Student: The target is Cmr5, a CRISPR type III-B/RAMP module-associated protein from Pseudomonadota: MATLEQQRAQDAWNKCAHYTKEHVNLAKGLPALIMNSGLMQVLAFCHEKGGANEKVAEDLRTWLSQRFNSVLKDPGFESMMESLMKTQSADYQAITAEAFAWLRWMRQMAAARVN

The starting binder is a nanobody: QVQLQESGGGLVQAGGSLRLSCTASGRDFSTILMGWFRQAPGKEREFVATVFFSDGSTDYADSVKGRFTISRDNAKNTVYLQMNSLKPEDTAVYYCAAVVEDLSNPGEKGLYWGQGTQVTVSS

Predicted complex (target, then binder):
């Protein structure tokens, strides 16, 4: 049975298969943006920008929906934003911490996979 | 609860150097990543640099690449920002931030901020 760290690493590896250097650079910067502006605002920013930003944000939303399916049932942008607005403080903090944990693996896996 | 203590700000001439420090202290936590952000008067707070504590990997804003270096000391839960070749545009209040796991209350607080330290670069 895979550990949570192994699951995060596997998910990042699979999802970055078709990333370009632009995707890698954007994923690398997401932790700082989330620290500065919060998870919801960063997801909204990425959605507005589209392109590589939205692809990376969609991959993060998909992982968060899988990890927190009881409160985040649908990874689509509008559904995710609505769910996060209603999420209790403890769940919101856990979801945000999970985002950082996944992004650490995405940074490493994407750098390894996208020469 | 986690507290951040910053130091090292001040006034320096353009071309000079400063070294900022920030120590995270508290009970029953581990540090995931720390970073520096800055805010100039009338502007929004902007990213400067981050470092993940587990593997030491770093990220920098384009405006500071090659001039600033972030580093960490895991044993002290401390992050440093070495700022070289300072420009008047670097003038700002510099804030330390830390993402931690609160080992006593895992769902409570992930992100902490320092009070800020003023860096002023004169021409």
């Amino acid at each position: 049975m895979a550990t949570l760290e192994q699951q995060r690493a596997q998910d990042a590896w699979n999802k970055c298969a078709h990333y370009t250097k632009e995707h890698v650079n954007l994923a690398k910067g997401l932790p700082a943006l989330i620290m500065n502006s919060g998870l919801m605002q960063v997801l909204a920013f990425c959605h507005e920008k589209g392109g590589a930003n939205e692809k990376v944000a969609e991959d993060l939303r998909t992982w968060l929906s899988q990890r927190f399916n009881s409160v985040l049932k649908d990874p689509g942008f509008e559904s995710m934003m609505e769910s996060l607005m209603k999420t209790q403080s403890a769940d919101y903090q856990a979801i945000t911490a999970e985002a950082f944990a996944w992004l650490r693996w995405m940074r490493q896996m994407a750098a390894a996979r996208v020469n | 609860q986690v507290q951040l203590q910053e130091s090292g700000g001040g006034l320096v001439q353009a071309g000079g150097s400063l070294r900022l420090s920030c120590t995270a202290s508290g009970r029953d936590f581990s540090t995931i990543l720390m970073g520096w952000f800055r805010q100039a008067p009338g502007k929004e707070r902007e990213f400067v640099a981050t470092v993940f504590f587990s593997d030491g990997s770093t990220d920098y804003a384009d405006s500071v690449k090659g001039r600033f270096t972030i580093s960490r000391d895991n044993a002290k839960n401390t992050v440093y920002l070495q700022m070289n070749s300072l420009k008047p545009e670097d003038t700002a209040v510099y804030y330390c931030a830390a993402v931690v796991e609160d080992l006593s209350n895992p769902g409570e607080k992930g992100l902490y901020w320092g009070q800020g330290t003023q860096v002023t670069v004169s021409s």

How does it sit on the target?

Tutor: It lies against a helical surface. The structures and binding effects here are all computed, so experiments might show something different. Numbering runs sequentially along each chain, with no antibody scheme.

Binder L33 in CDR1 and V99 in CDR3 cover the target's hydrophobic M35 and F100, and binder L111 also meets M35. From the framework, F37 rests on target M35 and N36, F47 touches target A32, and R45 hydrogen-bonds with N36. In CDR2, T50 meets target A32, D59 lies against target K28, and F52 nestles among target P31, R104 and R107. Binder D55 hydrogen-bonds to target Q108, while S57 and the backbone of T58 bond to target R107.

Student: Is binding preserved, improved or reduced following D55P/K109Q in the binder?

Tutor: Reduced, the predictions say. Binder D55 has its hydrogen bond to target Q108, while K109 only grazes target Q93. Proline removes the bonding side chain and constrains the backbone, which could matter, but the variant has no reliable pose and neither substitution is tested alone.

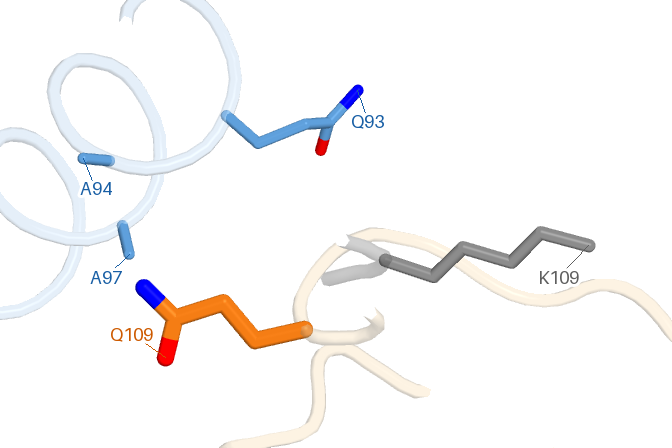
K109Q is overlaid on the earlier pose, with the old side chain gray, the new one orange, and target Q93, A94 and A97 blue. Here and below, any dashes link polar atoms that lie close in one sampled model; the text follows the consensus of the predictions, so the two can differ.

Student: Which direction does affinity move with T50R?

Tutor: Sharply downward, by prediction. The binder's small T50 fits against target A32, and with arginine no convincing pose emerges. There is probably too little room for a long, charged side chain.

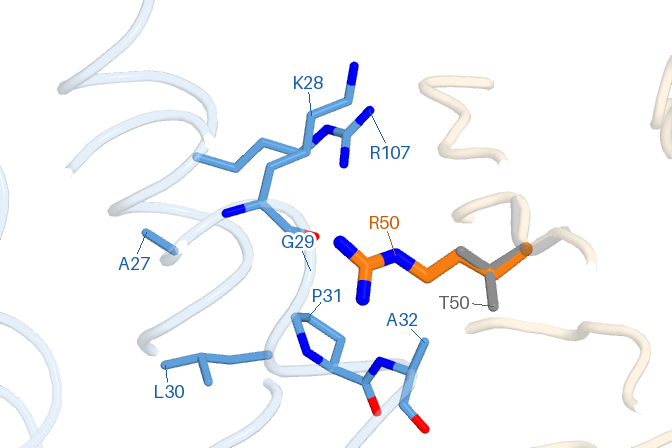
T50R is overlaid on the earlier pose near target K28, P31 and A32.

Student: Would L33V hurt how this binder sticks?

Tutor: No, it is predicted to help, and it becomes the running best. Valine keeps leucine's contacts with target M35 and F100, and neighboring binder I32 now reaches F100 too. The shorter side chain may let CDR1 settle closer.

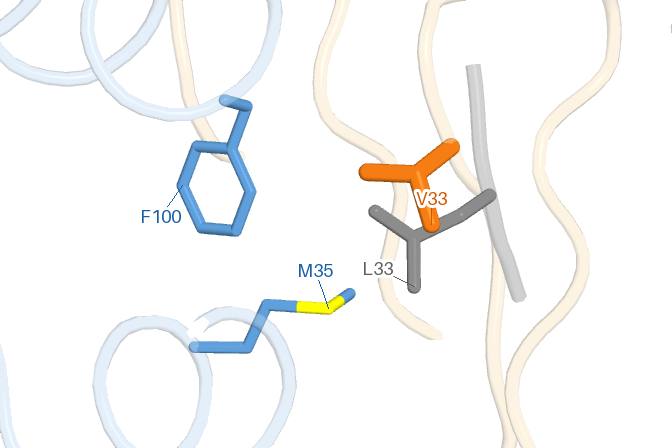
L33V is shown with target M35 and F100.

Student: Is V99I/K109P deleterious to binding?

Tutor: Yes, deleterious in the model. In the running best, V99 covers target M35, A97 and F100, and K109 skims target Q93, A94 and A97. The variant sits differently, with I99 on target W105, Q108 and M109, and P109 on target R104, W105 and Q108. Extra bulk or a stiffer CDR3 may disfavor the original fit.

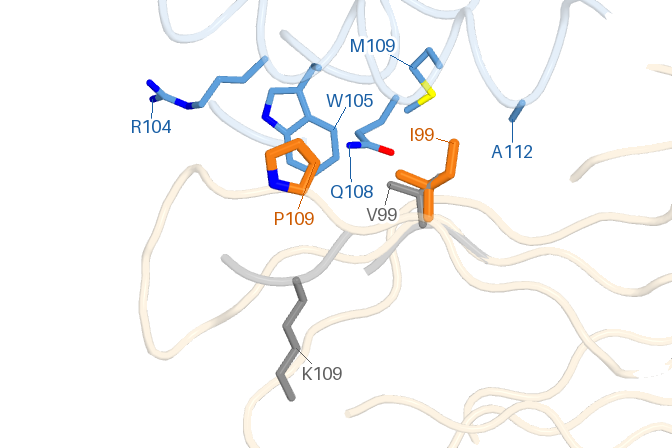
V99I/K109P is shown near target R104, W105, Q108 and M109, with the old binder overlaid on the new pose.

Student: Would the V33L/K109P variant outcompete the running best?

Tutor: No, it is expected to lose badly. Binder V33 sits on target M35 and F100, K109 has only glancing contacts, and the variant cannot be placed reliably. Restoring leucine undoes the earlier gain, but the starting design finds a pose with that leucine, so proline probably adds harm.

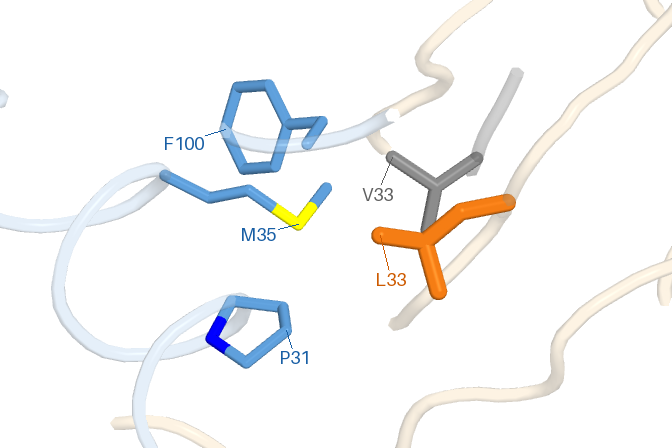
V33L is shown with target P31, M35 and F100.

Student: Does D59Q/K109Y preserve, improve or reduce binding?

Tutor: It greatly reduces predicted binding. Binder D59 lies against target K28, and K109 brushes the helix around target Q93. Losing a negative charge beside K28 could hurt, as could adding a bulky ring, but there is no dependable pose to show how.

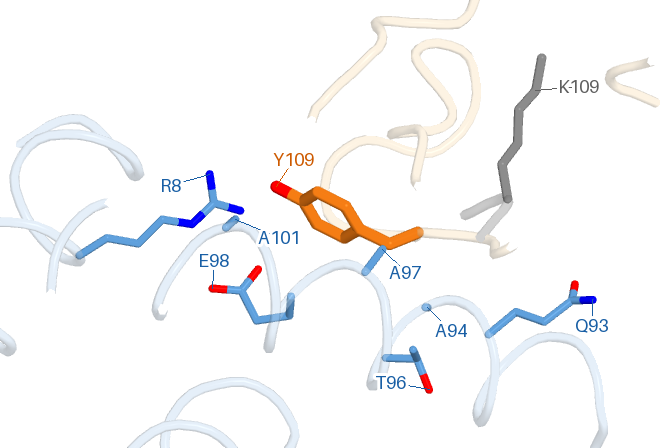
K109Y is overlaid on the earlier pose near target Q93, A94 and A97.

Student: Which way does affinity go with P106I/L111V?

Tutor: Upward in the model, making this the running best. Binder 106 trades a faint contact with target R67 for faint ones with S89 and Q93. V111 keeps leucine's contact with target M35, and the binder's T58 backbone regains its hydrogen bond to target R107. A trimmer side chain or a freer loop may improve the seating, though neither can be credited separately.

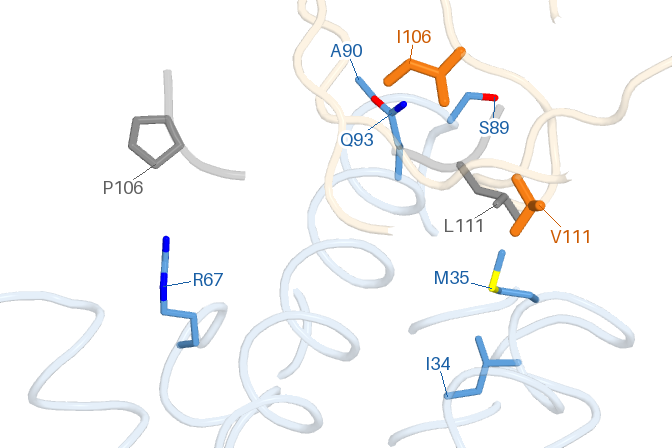
P106I/L111V is shown with target M35, R67, S89 and Q93.

Student: Would F52E/E108V hurt the binder's grip?

Tutor: Yes, it's predicted to hurt severely. Binder F52 lies against target P31, F100 and R104, whereas E108 has no lasting contact. The variant has no trustworthy pose. Swapping a well-packed ring for a carboxylate is the likelier cause, even with a target arginine nearby.

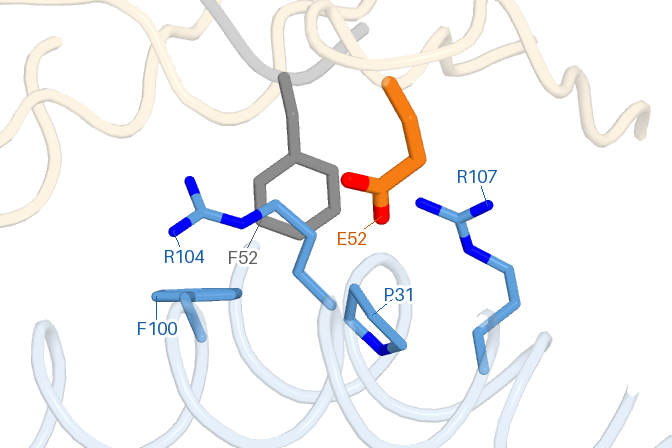
F52E is shown with target P31, F100, R104 and R107.

Student: Is I32R/D55W deleterious?

Tutor: Yes, strongly so for computed binding. Binder I32 now rests on target A97, and D55 forms a salt bridge with target R104. The variant, whose placement is uncertain, puts charge at a nonpolar contact and removes the bridging acid. Either could be costly.

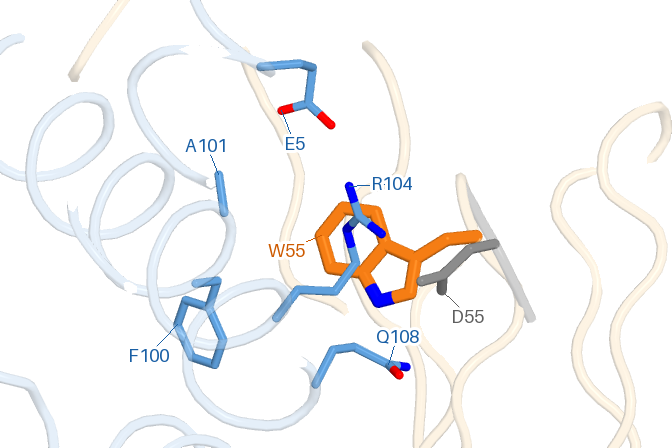
D55W is overlaid on the earlier pose near target R104 and Q108.

Student: Would F52Y/Y112W outcompete the running best?

Tutor: Plausibly not; they are predicted to be about evenly matched, so the running best stays. Where binder F52 touches target P31, F100 and R104, tyrosine leans on R104 and hydrogen-bonds to the F100 backbone. Binder 112 only skims target Q93 with either ring. The new bond may simply offset altered packing.

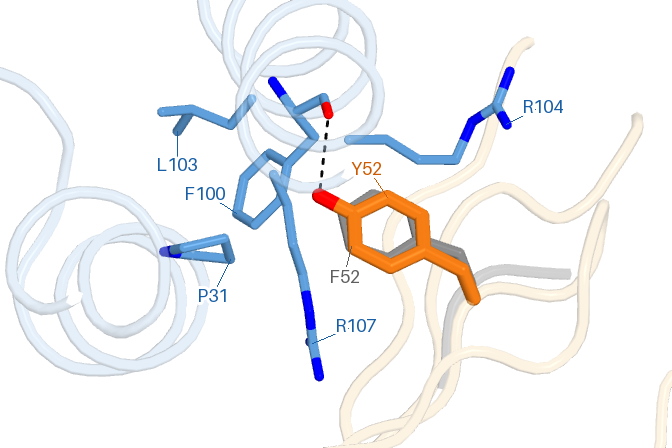
F52Y is shown with target P31, F100 and R104.

Student: Is binding preserved, improved or reduced following V33M?

Tutor: Reduced, according to the model. Methionine keeps valine's contacts with target M35 and F100 and adds P31, while binder V111 gains target F100. Those contacts don't explain the loss, although valine also beats leucine here, suggesting that compactness matters.

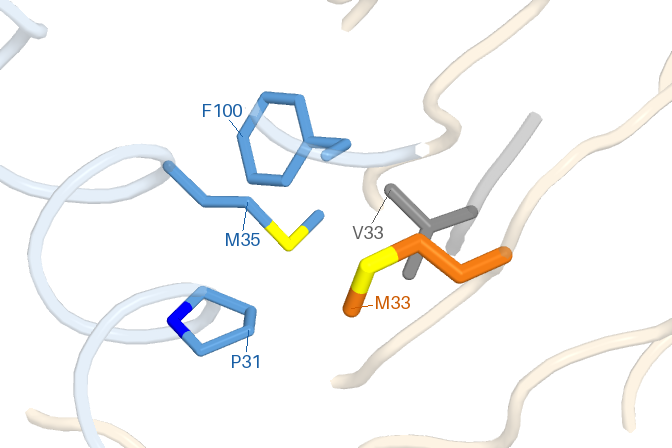
V33M is shown with target P31, M35 and F100.

Student: Where does affinity move with G110L/V111G?

Tutor: Far downward, by prediction. Binder G110 just reaches target Q93, V111 covers target M35, and the variant finds no clear pose. Glycine at 111 removes a hydrophobic side chain, while leucine at 110 may crowd or reshape the loop.

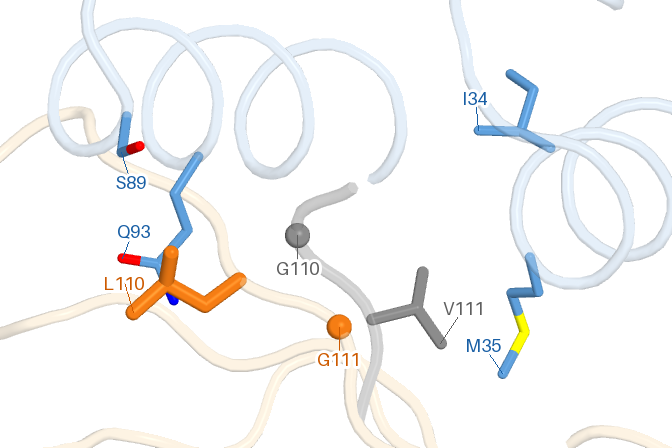
G110L/V111G is overlaid on the earlier pose near target M35 and Q93.

Student: Would F52L/K109R hurt how it sticks?

Tutor: Yes, a large loss is expected. Binder F52 meets target P31, F100 and R104, while K109 now grazes target Y92 and T96. The variant's pose is unresolved. Since arginine keeps the charge, suspicion falls more on leucine, which lacks the broad aromatic face.

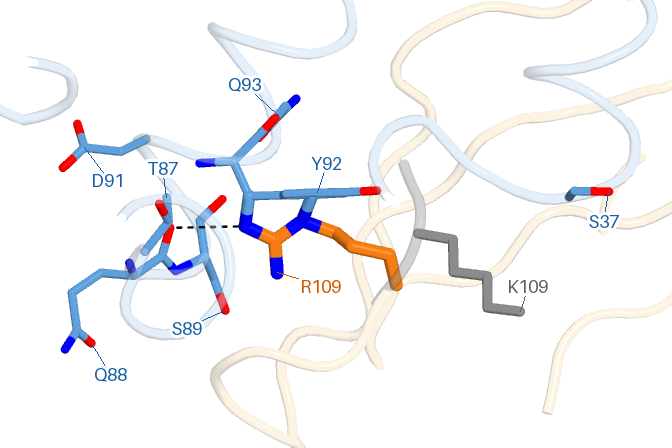
K109R is shown with target S89, Y92 and Q93.

Student: Is I32Y/V111Y deleterious to binding?

Tutor: Yes, highly deleterious in the predictions. Binder I32 and V111 fit against target A97 and M35 respectively, and with tyrosines no credible pose appears. One or both sites probably cannot accommodate a large ring.

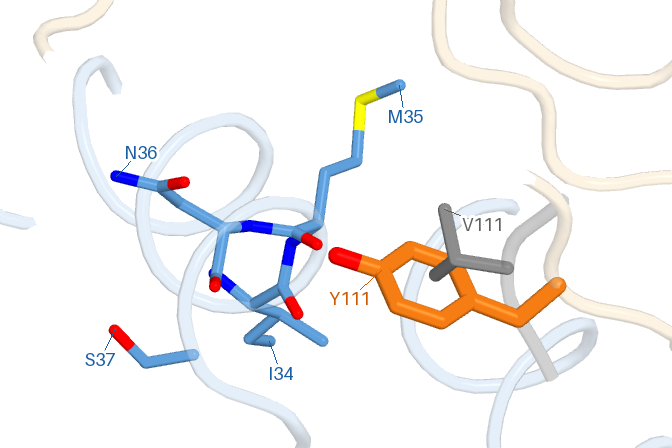
V111Y is overlaid on the earlier pose near target M35 and N36.

Student: Would D55G/V100G beat the running best for the target?

Tutor: No, it is predicted to lose by a wide margin. Binder D55 supplies the salt bridge to target R104, while V100 makes no consistent contact. The variant cannot be positioned with confidence. Besides deleting the acid, the glycines may loosen both loops.

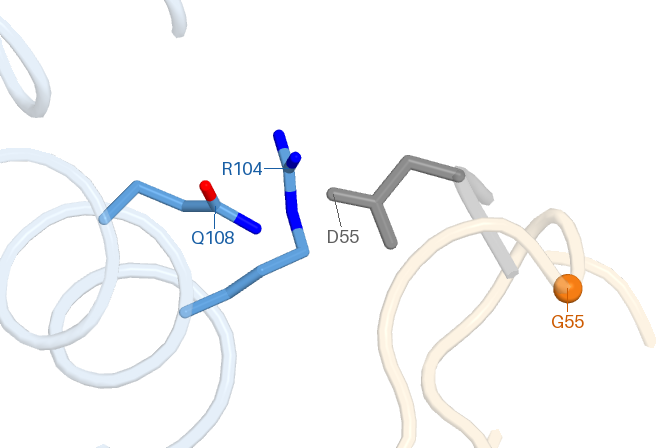
D55G is overlaid on the earlier pose near target R104 and Q108.

Student: Does G35D/S57P leave binding preserved, improved or reduced?

Tutor: Much reduced, as modelled. Binder G35 lightly touches target M35, and S57 brushes target R104 and Q108. No reliable pose remains. Aspartate may bury a charge beside the methionine, and proline may distort CDR2.

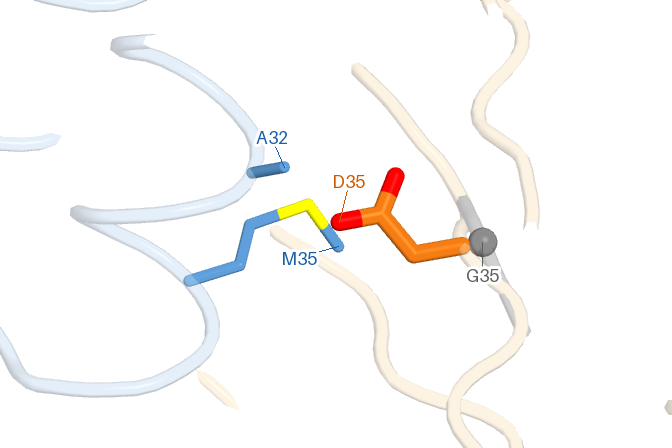
G35D is overlaid on the earlier pose near target A32 and M35.

Student: Which direction does affinity take with F52L/D55Y?

Tutor: Steeply downward in the model. Binder F52 and D55 both engage target R104, through packing and a salt bridge, and F52 also covers target P31 and F100. The variant has no settled pose, plausibly because ring and charge disappear together.

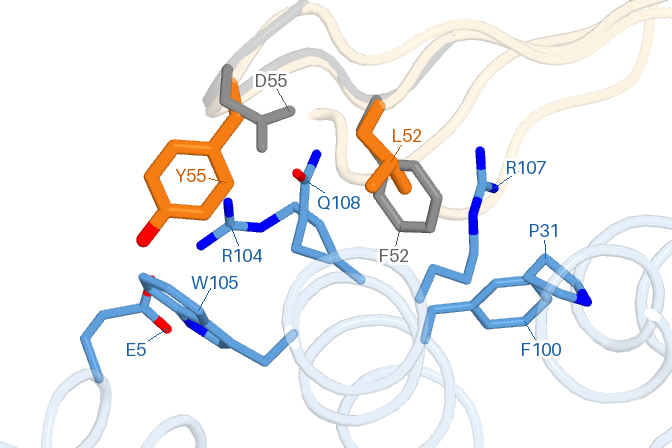
F52L/D55Y is overlaid on the earlier pose near target P31, F100 and R104.

Student: Would I32L/D102N hurt binding?

Tutor: No, it is predicted to help, and it becomes the running best. Binder L32 rests on target A97 as isoleucine does, and N102 gives up aspartate's faint contact with target Q93. These contacts don't explain the gain or show which substitution supplies it.

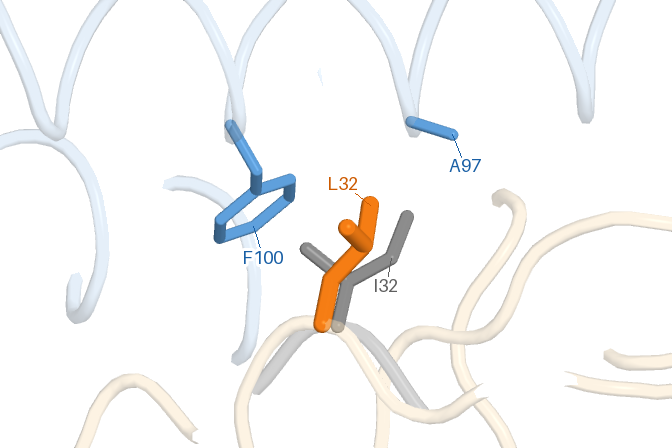
I32L is shown with target A97 and F100.

Student: Is T58I/E101R deleterious?

Tutor: Yes, predicted binding falls a long way. The binder's T58 backbone hydrogen-bonds to target R107, which I58 scarcely touches. Binder 101 has no persistent contact as either residue. Isoleucine has the same backbone groups, so the lost bond suggests a local shift, though the charge reversal could also act indirectly.

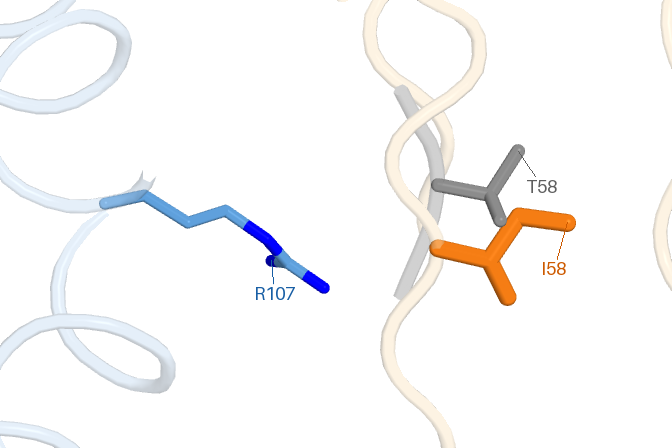
T58I is shown with target R107.

Student: Which design comes out best overall?

Tutor: The one carrying I32L/L33V/D102N/P106I/L111V, with a confidently modelled interface and far better predicted binding than the start: QVQLQESGGGLVQAGGSLRLSCTASGRDFSTLVMGWFRQAPGKEREFVATVFFSDGSTDYADSVKGRFTISRDNAKNTVYLQMNSLKPEDTAVYYCAAVVENLSNIGEKGVYWGQGTQVTVSS

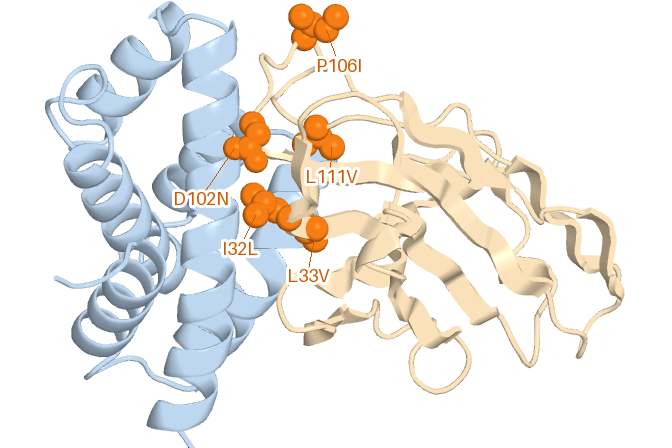
The final complex is shown with the target pale blue, the binder pale orange, and side chains that differ from the start as orange spheres.

Student: So what does this target want from a binder?

Tutor: The predictions favor compact hydrophobic side chains over the target's M35 and F100 patch, with valines at binder 33, 99 and 111, plus leucine at 32 against target A97. The evidence is cleanest at binder 33, where valine beats both leucine and methionine.

Around target R104, they favor an aromatic ring at binder 52, either phenylalanine or tyrosine, and aspartate at 55 for the salt bridge. Hydrogen bonds run from binder S54 to R104 and from the T58 backbone to target R107. Framework F37, R45, F47 and W113 hold the stretch containing target A32, M35 and N36, and binder N105 meets target Q93, though no variant tests these positions.

The predictions disfavor arginine at binder 50. With less certainty, because the substitutions come in pairs, they also argue against losing the ring at 52 or the acid at 55, disturbing the backbone bond at 58, putting proline at 109, stripping the side chain from 111, and crowding the hydrophobic patch with charges or large rings.